# Mutating a minibinder against a Chloroflexota protein

The surface this binder covers is largely helical and hydrophobic, with a few polar side chains among the nonpolar ones and loops at its margins. It belongs to a mycothiol-dependent maleylpyruvate isomerase metal-binding domain-containing protein from Chloroflexota, and the sequence used may be one domain of it.

Target sequence: MAQGLDPIKIYQGAGQALVTAFGSVNAGQLTASTPCSEWNVKNLLNYNLNVQKFLHSTLIAGSVEPSSMNDVNGDLPTEGAEAALKSITDQVISAAHGMDLT

Starting minibinder, 86 residues: SEEELEKAIKIVLEMAEKKKKEIEEEIEKEKDKEGEEVIRKKNVLFLLENESEFLKELQKREDESPLHKAIKIQTLANLIFLMFLP

Predicted complex (target, then binder):
């Protein structure tokens, strides 16, 4: 019985949920502490954006800098964290469709 | 449910460990420093290690905010996706 996982559908579903969660974060919450180490909410949002960018670069054989994933103290994207996450998520899905996943 | 999520996380972490070992063996067999292919395998290995450790850290916390849960699920999805790469 071929009940294999569909990694693209799983990624897409997880991405939709995360985009919604990013959209619920108010500017006043960005400096709040989180359960993760010494990161505040802004740091956590930036980290997750960095991971998706690194993943995308890996898929397209782009140049990646491992240290960039931990560069979490910068400003959130000008368009907003929600929009930025949706954009990179769509790019990952697009790149994945160009691959032969096994 | 929370119980199903915990079980899925445990399974995926075990699978990620197996995939990391497979990639390490592939890199060892390609000792000749082949540019692009070896670099991509090292980047995939880095992602597997980093996301596995991040997921373990997320599991240690008792905070179940919607944001925290969505991050857990995305991290899990990232690991699954990495395991299917050629």
């Amino acid at each position: 019985m071929a009940q294999g996982l569909d990694p693209i559908k799983i990624y897409q579903g997880a991405g939709q949920a995360l985009v919604t969660a990013f959209g619920s974060v108010n500017a006043g919450q960005l400096t709040a502490s989180t359960p993760c180490s010494e990161w505040n909410v802004k740091n956590l949002l930036n980290y997750n954006l960095n991971v998706q960018k690194f993943l995308h670069s890996t898929l397209i054989a782009g140049s990646v800098e491992p240290s960039s994933m931990n560069d979490v103290n910068g400003d959130l994207p000008t368009e907003g964290a929600e929009a930025a996450l949706k954009s990179i998520t769509d790019q990952v899905i697009s790149a994945a469709h160009g691959m032969d996943l096994t | 449910s929370e119980e199903e999520l915990e079980k899925a996380i445990k399974i995926v972490l075990e699978m990620a460990e197996k995939k990391k070992k497979e990639i390490e063996e592939e890199i060892e067999k390609e000792k000749d420093k082949e540019g692009e292919e070896v670099i991509r395998k090292k980047n995939v290995l880095f992602l597997l290690e980093n996301e596995s450790e991040f997921l373990k850290e997320l599991q240690k916390r008792e905070d179940e905010s919607p944001l925290h849960k969505a991050i857990k699920i995305q991290t899990l999805a990232n690991l699954i996706f990495l395991m299917f790469l050629p």

All structures and binding effects here are inferred by computation, and none has been measured.

The binder's second helix lies against target Y47, V51, F54 and M69. Its third helix runs from target F22 past L18 and A14 to P7, and its tail reaches target M99. Each mutant is made from the best design so far and compared with it.

## Mutant 1: E51A, A77M

Changing E to A at position 51 and A to M at position 77 is expected to give a weaker binder. In the second helix, alanine gives up the hydrogen bond to target Y47 and the contact with V51. In the third, methionine reaches target A14, but binder I73 and I80 lose contacts, suggesting crowding. Either mutation could be responsible.

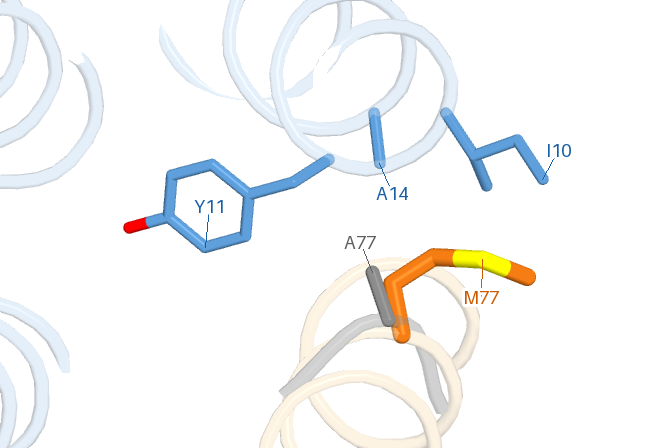
A to M at position 77 with target I10, Y11 and A14, showing the old side chain in gray, the new in orange and target residues in blue. Throughout, dashed lines are the polar contacts of just the one model drawn; some don't hold up in repeat predictions, and the text doesn't count them.

## Mutant 2: I71K, F84H

With I to K at position 71 and F to H at position 84, the mutant is expected to be a weaker binder. Lysine hydrogen-bonds to target N48 but leaves L18 and L44, and its charge probably suits these nonpolar surroundings poorly. At the end of the third helix, histidine keeps target P7 and T102 but loses L5.

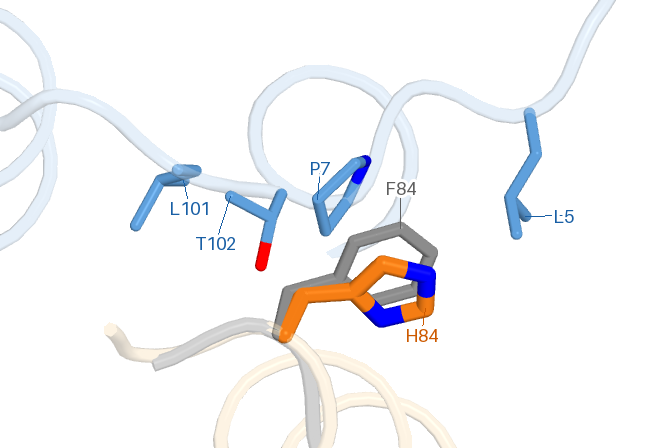
F to H at position 84, with target L5, P7, L101 and T102.

## Mutant 3: E51Q, Q74M

E to Q at position 51 and Q to M at position 74 yield what is expected to be a stronger binder. Binder Q51 preserves the hydrogen bond to target Y47 without carrying a charge. Methionine trades a hydrogen bond to the target G15 backbone for packing across Y11, A14, G15 and L18, a patch that plausibly prefers a nonpolar partner. Both mutations are carried forward.

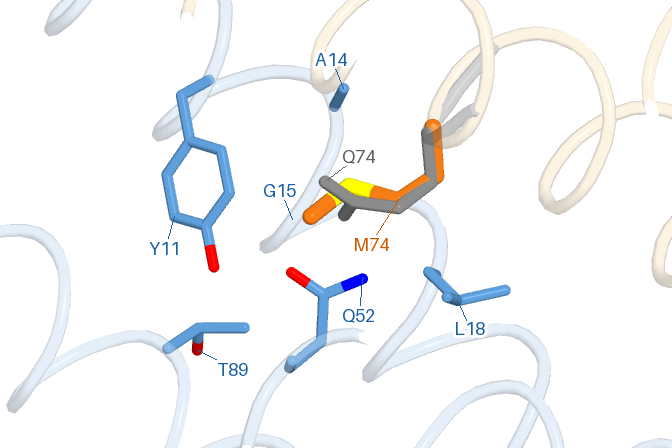
Q to M at position 74, with target Y11, A14, G15 and L18.

## Mutant 4: Q51M, I73A, A77L

This mutant combines Q to M at position 51, I to A at position 73 and A to L at position 77, and is expected to be a weaker binder. Methionine still touches target V51 but loses the hydrogen bond to Y47, while alanine falls short of target A14. Leucine adds target Y11, apparently too little to compensate.

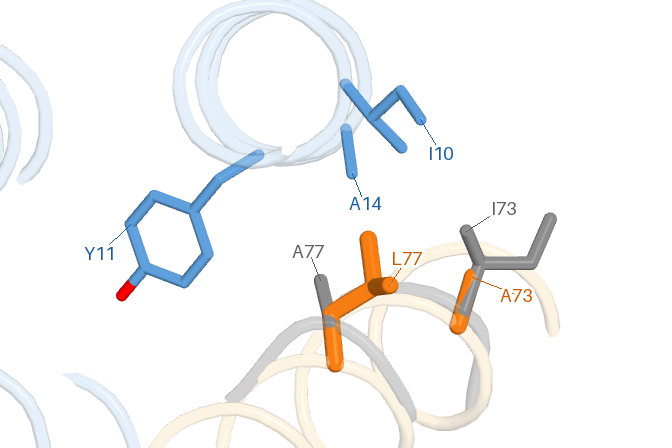
A to L at position 77 and I to A at position 73, with target I10, Y11 and A14.

## Mutant 5: N50Y, M74L

After N to Y at position 50 and M to L at position 74, a weaker binder is expected. Tyrosine, in the second helix, hydrogen-bonds to target N70 instead of Y47. Leucine gains target Q52 but loses G15. Its branched shape may fit less closely than flexible methionine, though the exchanged hydrogen bond could also matter.

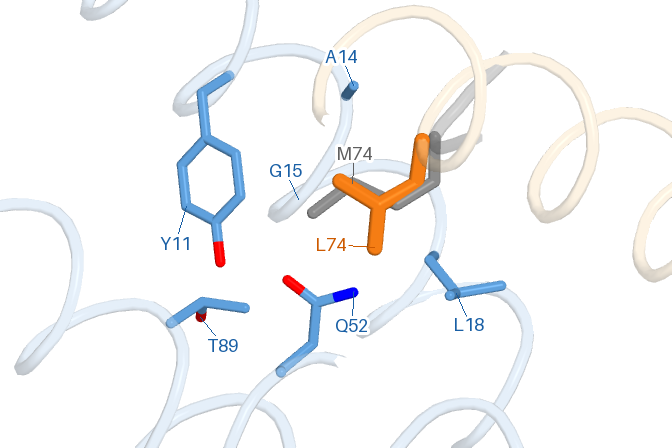
M to L at position 74, with target Y11, G15, L18 and Q52.

## Mutant 6: F81W, F84Y

F to W at position 81, paired with F to Y at position 84, is expected to make a weaker binder. Tryptophan adds target Y11 and V92 while losing L101, and tyrosine loses target L5. The hydrophobic pocket around binder position 81 may accommodate extra bulk poorly, even when that bulk finds new neighbors.

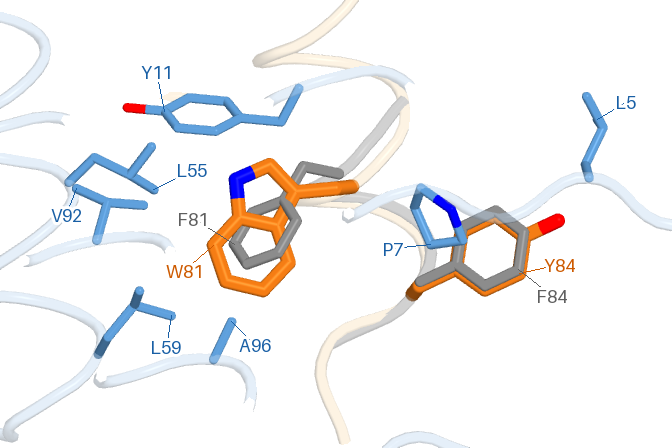
F to W at position 81 and F to Y at position 84, with target L5, P7, Y11 and V92.

## Mutant 7: F54Y, I73Y, F81P

The mutations are F to Y at position 54, I to Y at position 73 and F to P at position 81, and the expected result is a weaker binder. Proline loses phenylalanine's hydrophobic contacts, including target L55, L59 and A96, and may distort the helix. Binder Y54 also loses target L44, whereas binder Y73 stays on target A14.

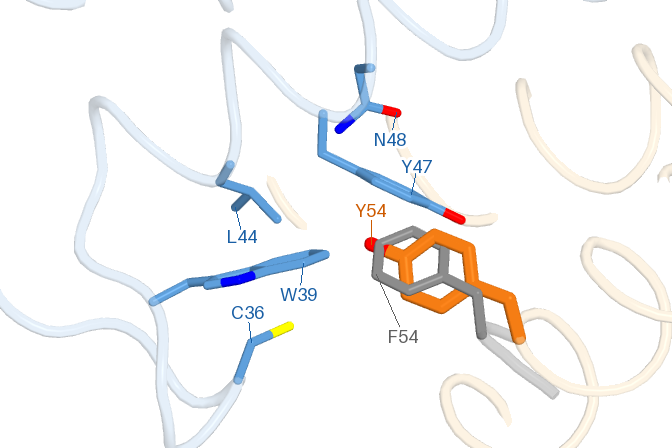
F to Y at position 54, with target W39, L44 and Y47.

## Mutant 8: N50Q, D63E, F84V

N to Q at position 50, D to E at position 63 and F to V at position 84 leave predicted binding about the same. Glutamine loses the hydrogen bond to target Y47, and glutamate, in a loop, leaves target P35. Valine swaps target L5 for L101, hinting that position 84 needs no aromatic ring. None is kept.

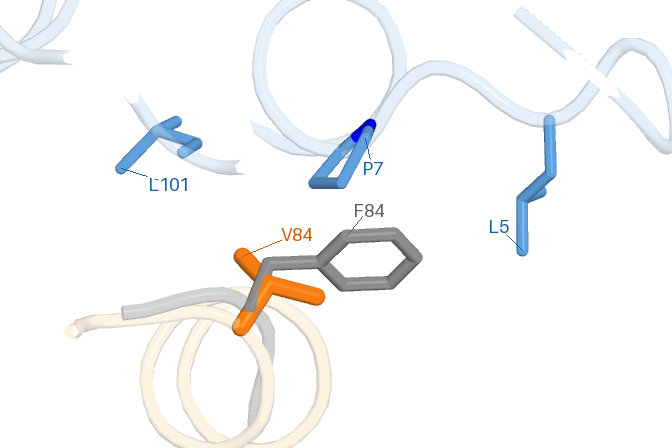
F to V at position 84, with target L5, P7 and L101.

## Mutant 9: I71H, M74S

With I to H at position 71 and M to S at position 74, the design is expected to be a much weaker binder. Histidine retains target L18 and L44 and hydrogen-bonds to N48, but serine reaches only target L18. Uncovering target Y11, A14 and G15 while making both side chains polar is a likely cause.

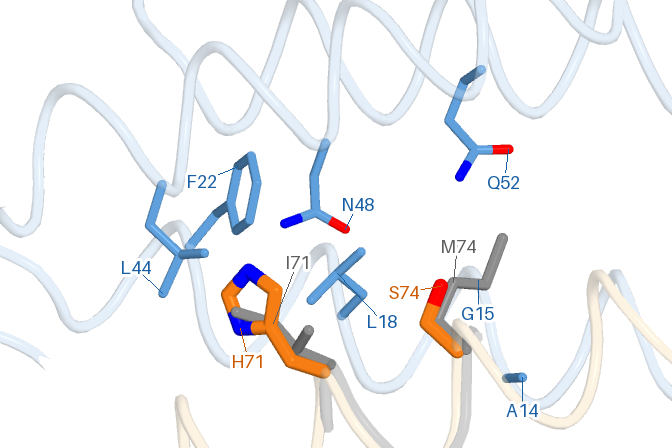
M to S at position 74 and I to H at position 71, with target A14, G15, L18, L44 and N48.

## Mutant 10: R40M, A70S

R to M at position 40 plus A to S at position 70 is expected to give a comparable binder. Methionine, in the second helix, loses arginine's hydrogen bond to the target T58 backbone and only grazes T58 and M99. Serine rests on target L18 as alanine does. Neither is retained.

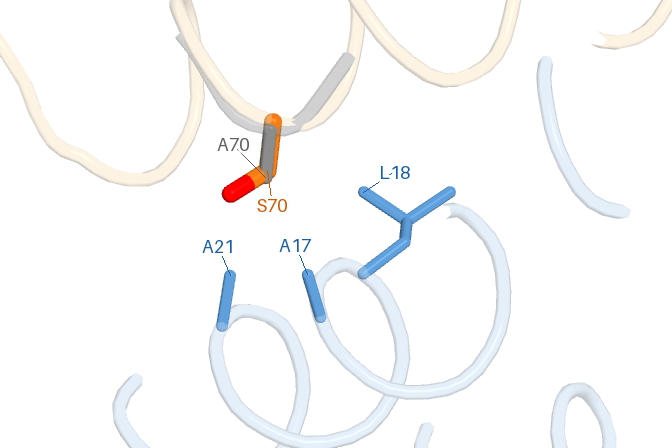
A to S at position 70, with target A17, L18 and A21.

## Mutant 11: L67M, F84V

Changing L to M at position 67 and F to V at position 84 makes little difference to expected binding. Early in the third helix, methionine keeps target A21 and F22 but loses L45. Valine again exchanges target L5 for L101. These nonpolar swaps seem tolerated, but the best design so far stays unchanged.

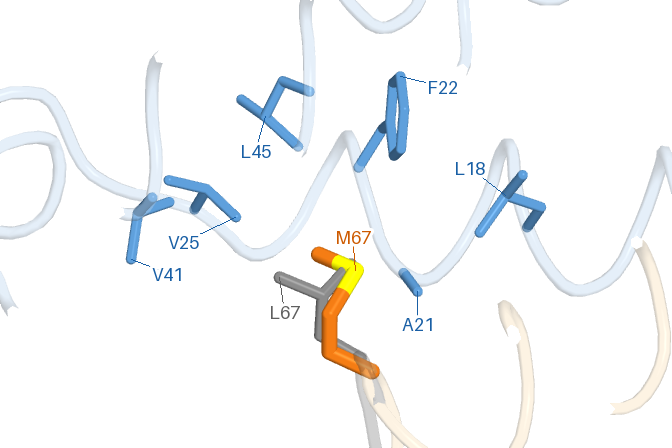
L to M at position 67, with target A21, F22 and L45.

## Mutant 12: R40F, P86N

The mutant with R to F at position 40 and P to N at position 86 is expected to be a stronger binder. Phenylalanine settles against target T58 and M99, which methionine only brushed. The terminal asparagine hydrogen-bonds to target T102 and the D100 backbone, perhaps helped by having the backbone NH that proline lacks. Both mutations are carried forward, their separate contributions unknown.

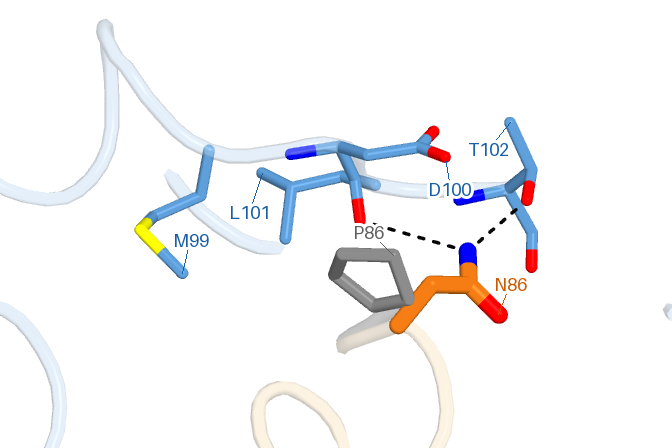
P to N at position 86, with target M99, D100, L101 and T102.

## Mutant 13: F46A, F81L, F84S

F to A at position 46, F to L at position 81 and F to S at position 84 together are expected to make a stronger binder. Alanine, in the second helix, keeps only target P66. Leucine touches target P7 and Y11, and serine retains target P7 and the backbone hydrogen bond to T102. Although binder L47, N50 and F54 gain packing, much is lost, so the contacts do not readily explain the result. All three mutations are kept.

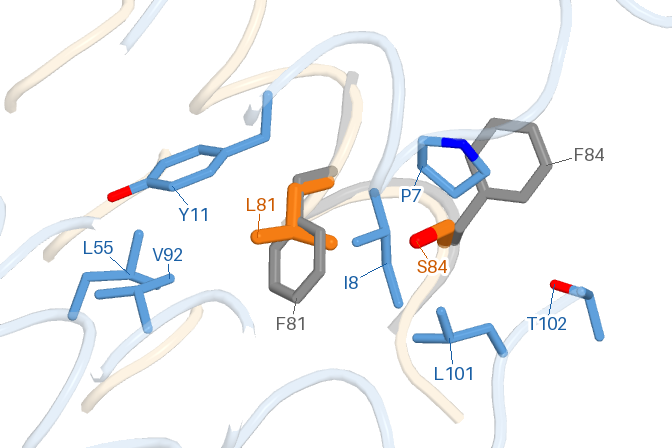
F to L at position 81 and F to S at position 84, with target P7, Y11, L101 and T102.

## Mutant 14: E30M, L47G

E to M at position 30 with L to G at position 47 is expected to produce a similarly strong binder. Position 30, in the first helix, has no lasting target contact either way. Glycine gives up leucine's packing against target F54, L55 and T58, and the contacts leave unclear why this costs so little. Neither mutation is adopted.

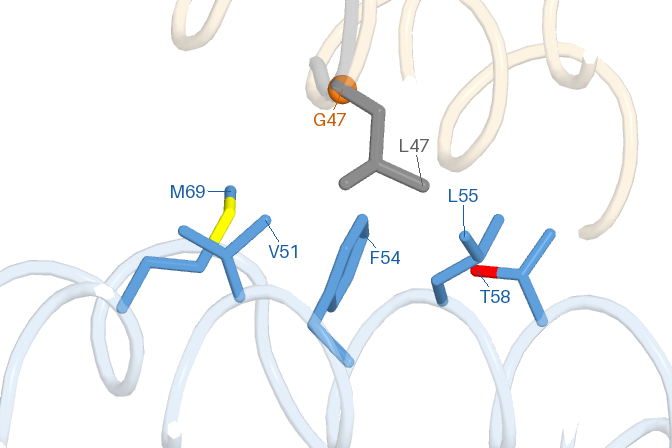
L to G at position 47, with target F54, L55 and T58.

## Mutant 15: H68T, I71V

After H to T at position 68 and I to V at position 71, expected binding is essentially unchanged. Threonine, in the third helix, scarcely reaches target P35. Valine keeps only target N48, while binder L67 picks up target L44 and may compensate. Both mutations are set aside.

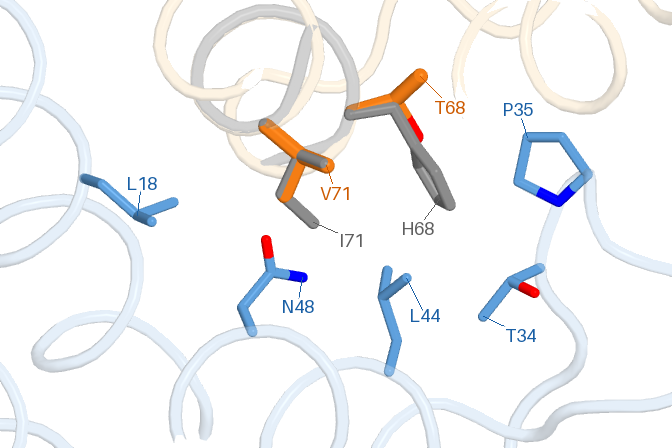
I to V at position 71 and H to T at position 68, with target L18, P35, L44 and N48.

## Mutant 16: F54I, L85G

F to I at position 54 and L to G at position 85 are expected to leave a far weaker binder. Isoleucine holds target W39 and Y47 but misses C36 and L44. In the tail, glycine abandons target L59 and M99, and binder N86 loses its backbone-to-backbone bond with target D100. Two hydrophobic anchors are probably loosened at once.

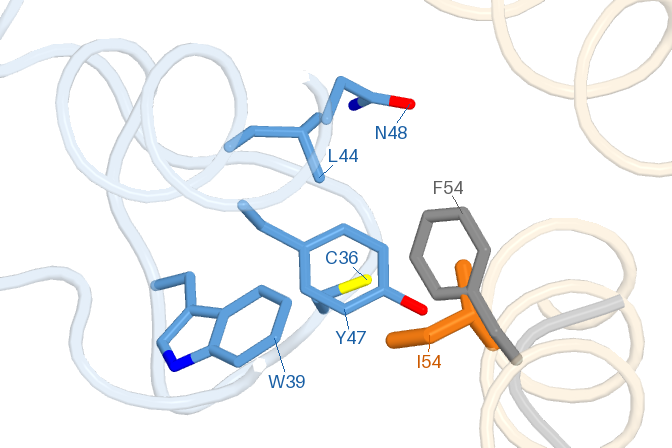
F to I at position 54, with target C36, W39, L44 and Y47.

## Mutant 17: M15A, I71V

With M to A at position 15 and I to V at position 71, the mutant is expected to bind about equally well. Position 15, in the first helix, makes no steady target contact. Valine loses target L18 but keeps L44 and N48, again suggesting that a smaller nonpolar residue suffices. Neither is carried forward.

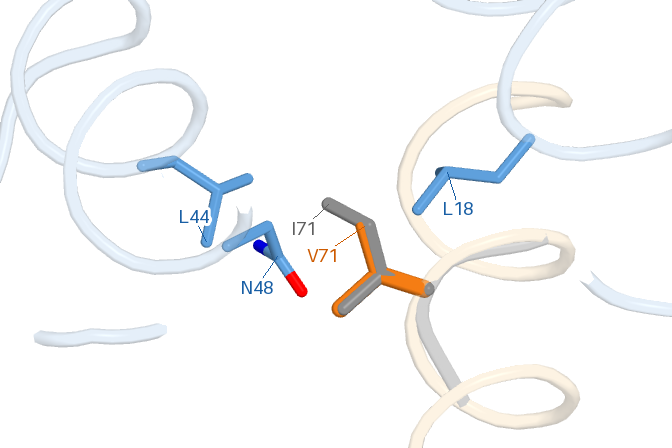
I to V at position 71, with target L18, L44 and N48.

## Mutant 18: L47K, Q51P, L85V

Combining L to K at position 47, Q to P at position 51 and L to V at position 85 is expected to give a much weaker binder. Lysine forms hydrogen bonds around target T58, but binder F40 loses its hold on target T58 and M99. Proline removes the hydrogen bond to target Y47 and may disrupt the second helix. Valine only skims target L59 and M99. All three could contribute.

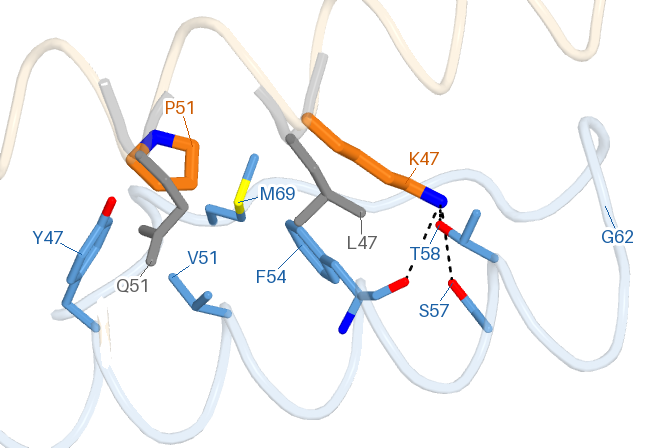
L to K at position 47 and Q to P at position 51, with target Y47, V51, F54 and T58.

## The final design

Mutant 13 is the best overall and is expected to be a much stronger binder than the starting design. It carries F40, A46, Q51, M74, L81, S84 and N86.

Final sequence: SEEELEKAIKIVLEMAEKKKKEIEEEIEKEKDKEGEEVIFKKNVLALLENQSEFLKELQKREDESPLHKAIKIMTLANLILLMSLN

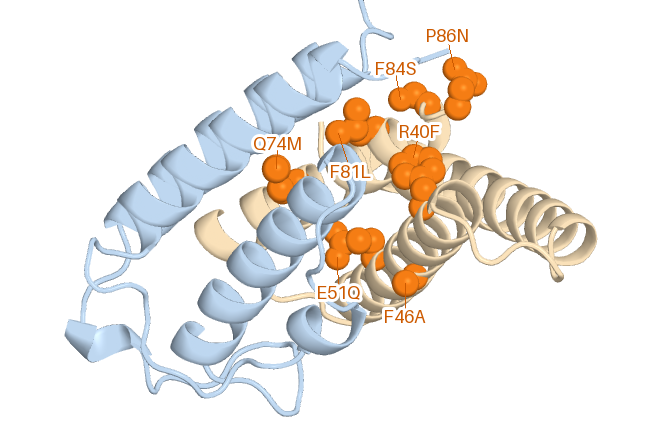
The final complex, with the target pale blue, the binder pale orange and side chains that differ from the start as orange spheres.

## What this target wants from a binder

Because the mutations come in groups, preferences at single positions are inferences. On the binder's second helix, the predictions favor a hydrogen-bonding residue at position 51 for target Y47, phenylalanine at 54 against target W39 and L44, and phenylalanine at 40 against target T58 and M99.

On the third helix, they favor isoleucine or valine at 71, methionine at 74 across target A14 and G15, and a small residue at 77. In the tail, they favor leucine at 85 against target L59 and M99, followed by asparagine bonding to target D100. Binder positions 46, 81 and 84 need no aromatic rings, and alanine, leucine and serine there are favored as a set.

The predictions argue against polar residues at binder positions 71 and 74, extra bulk at 77 or 81, a shorter side chain at 85, and proline within either interface helix.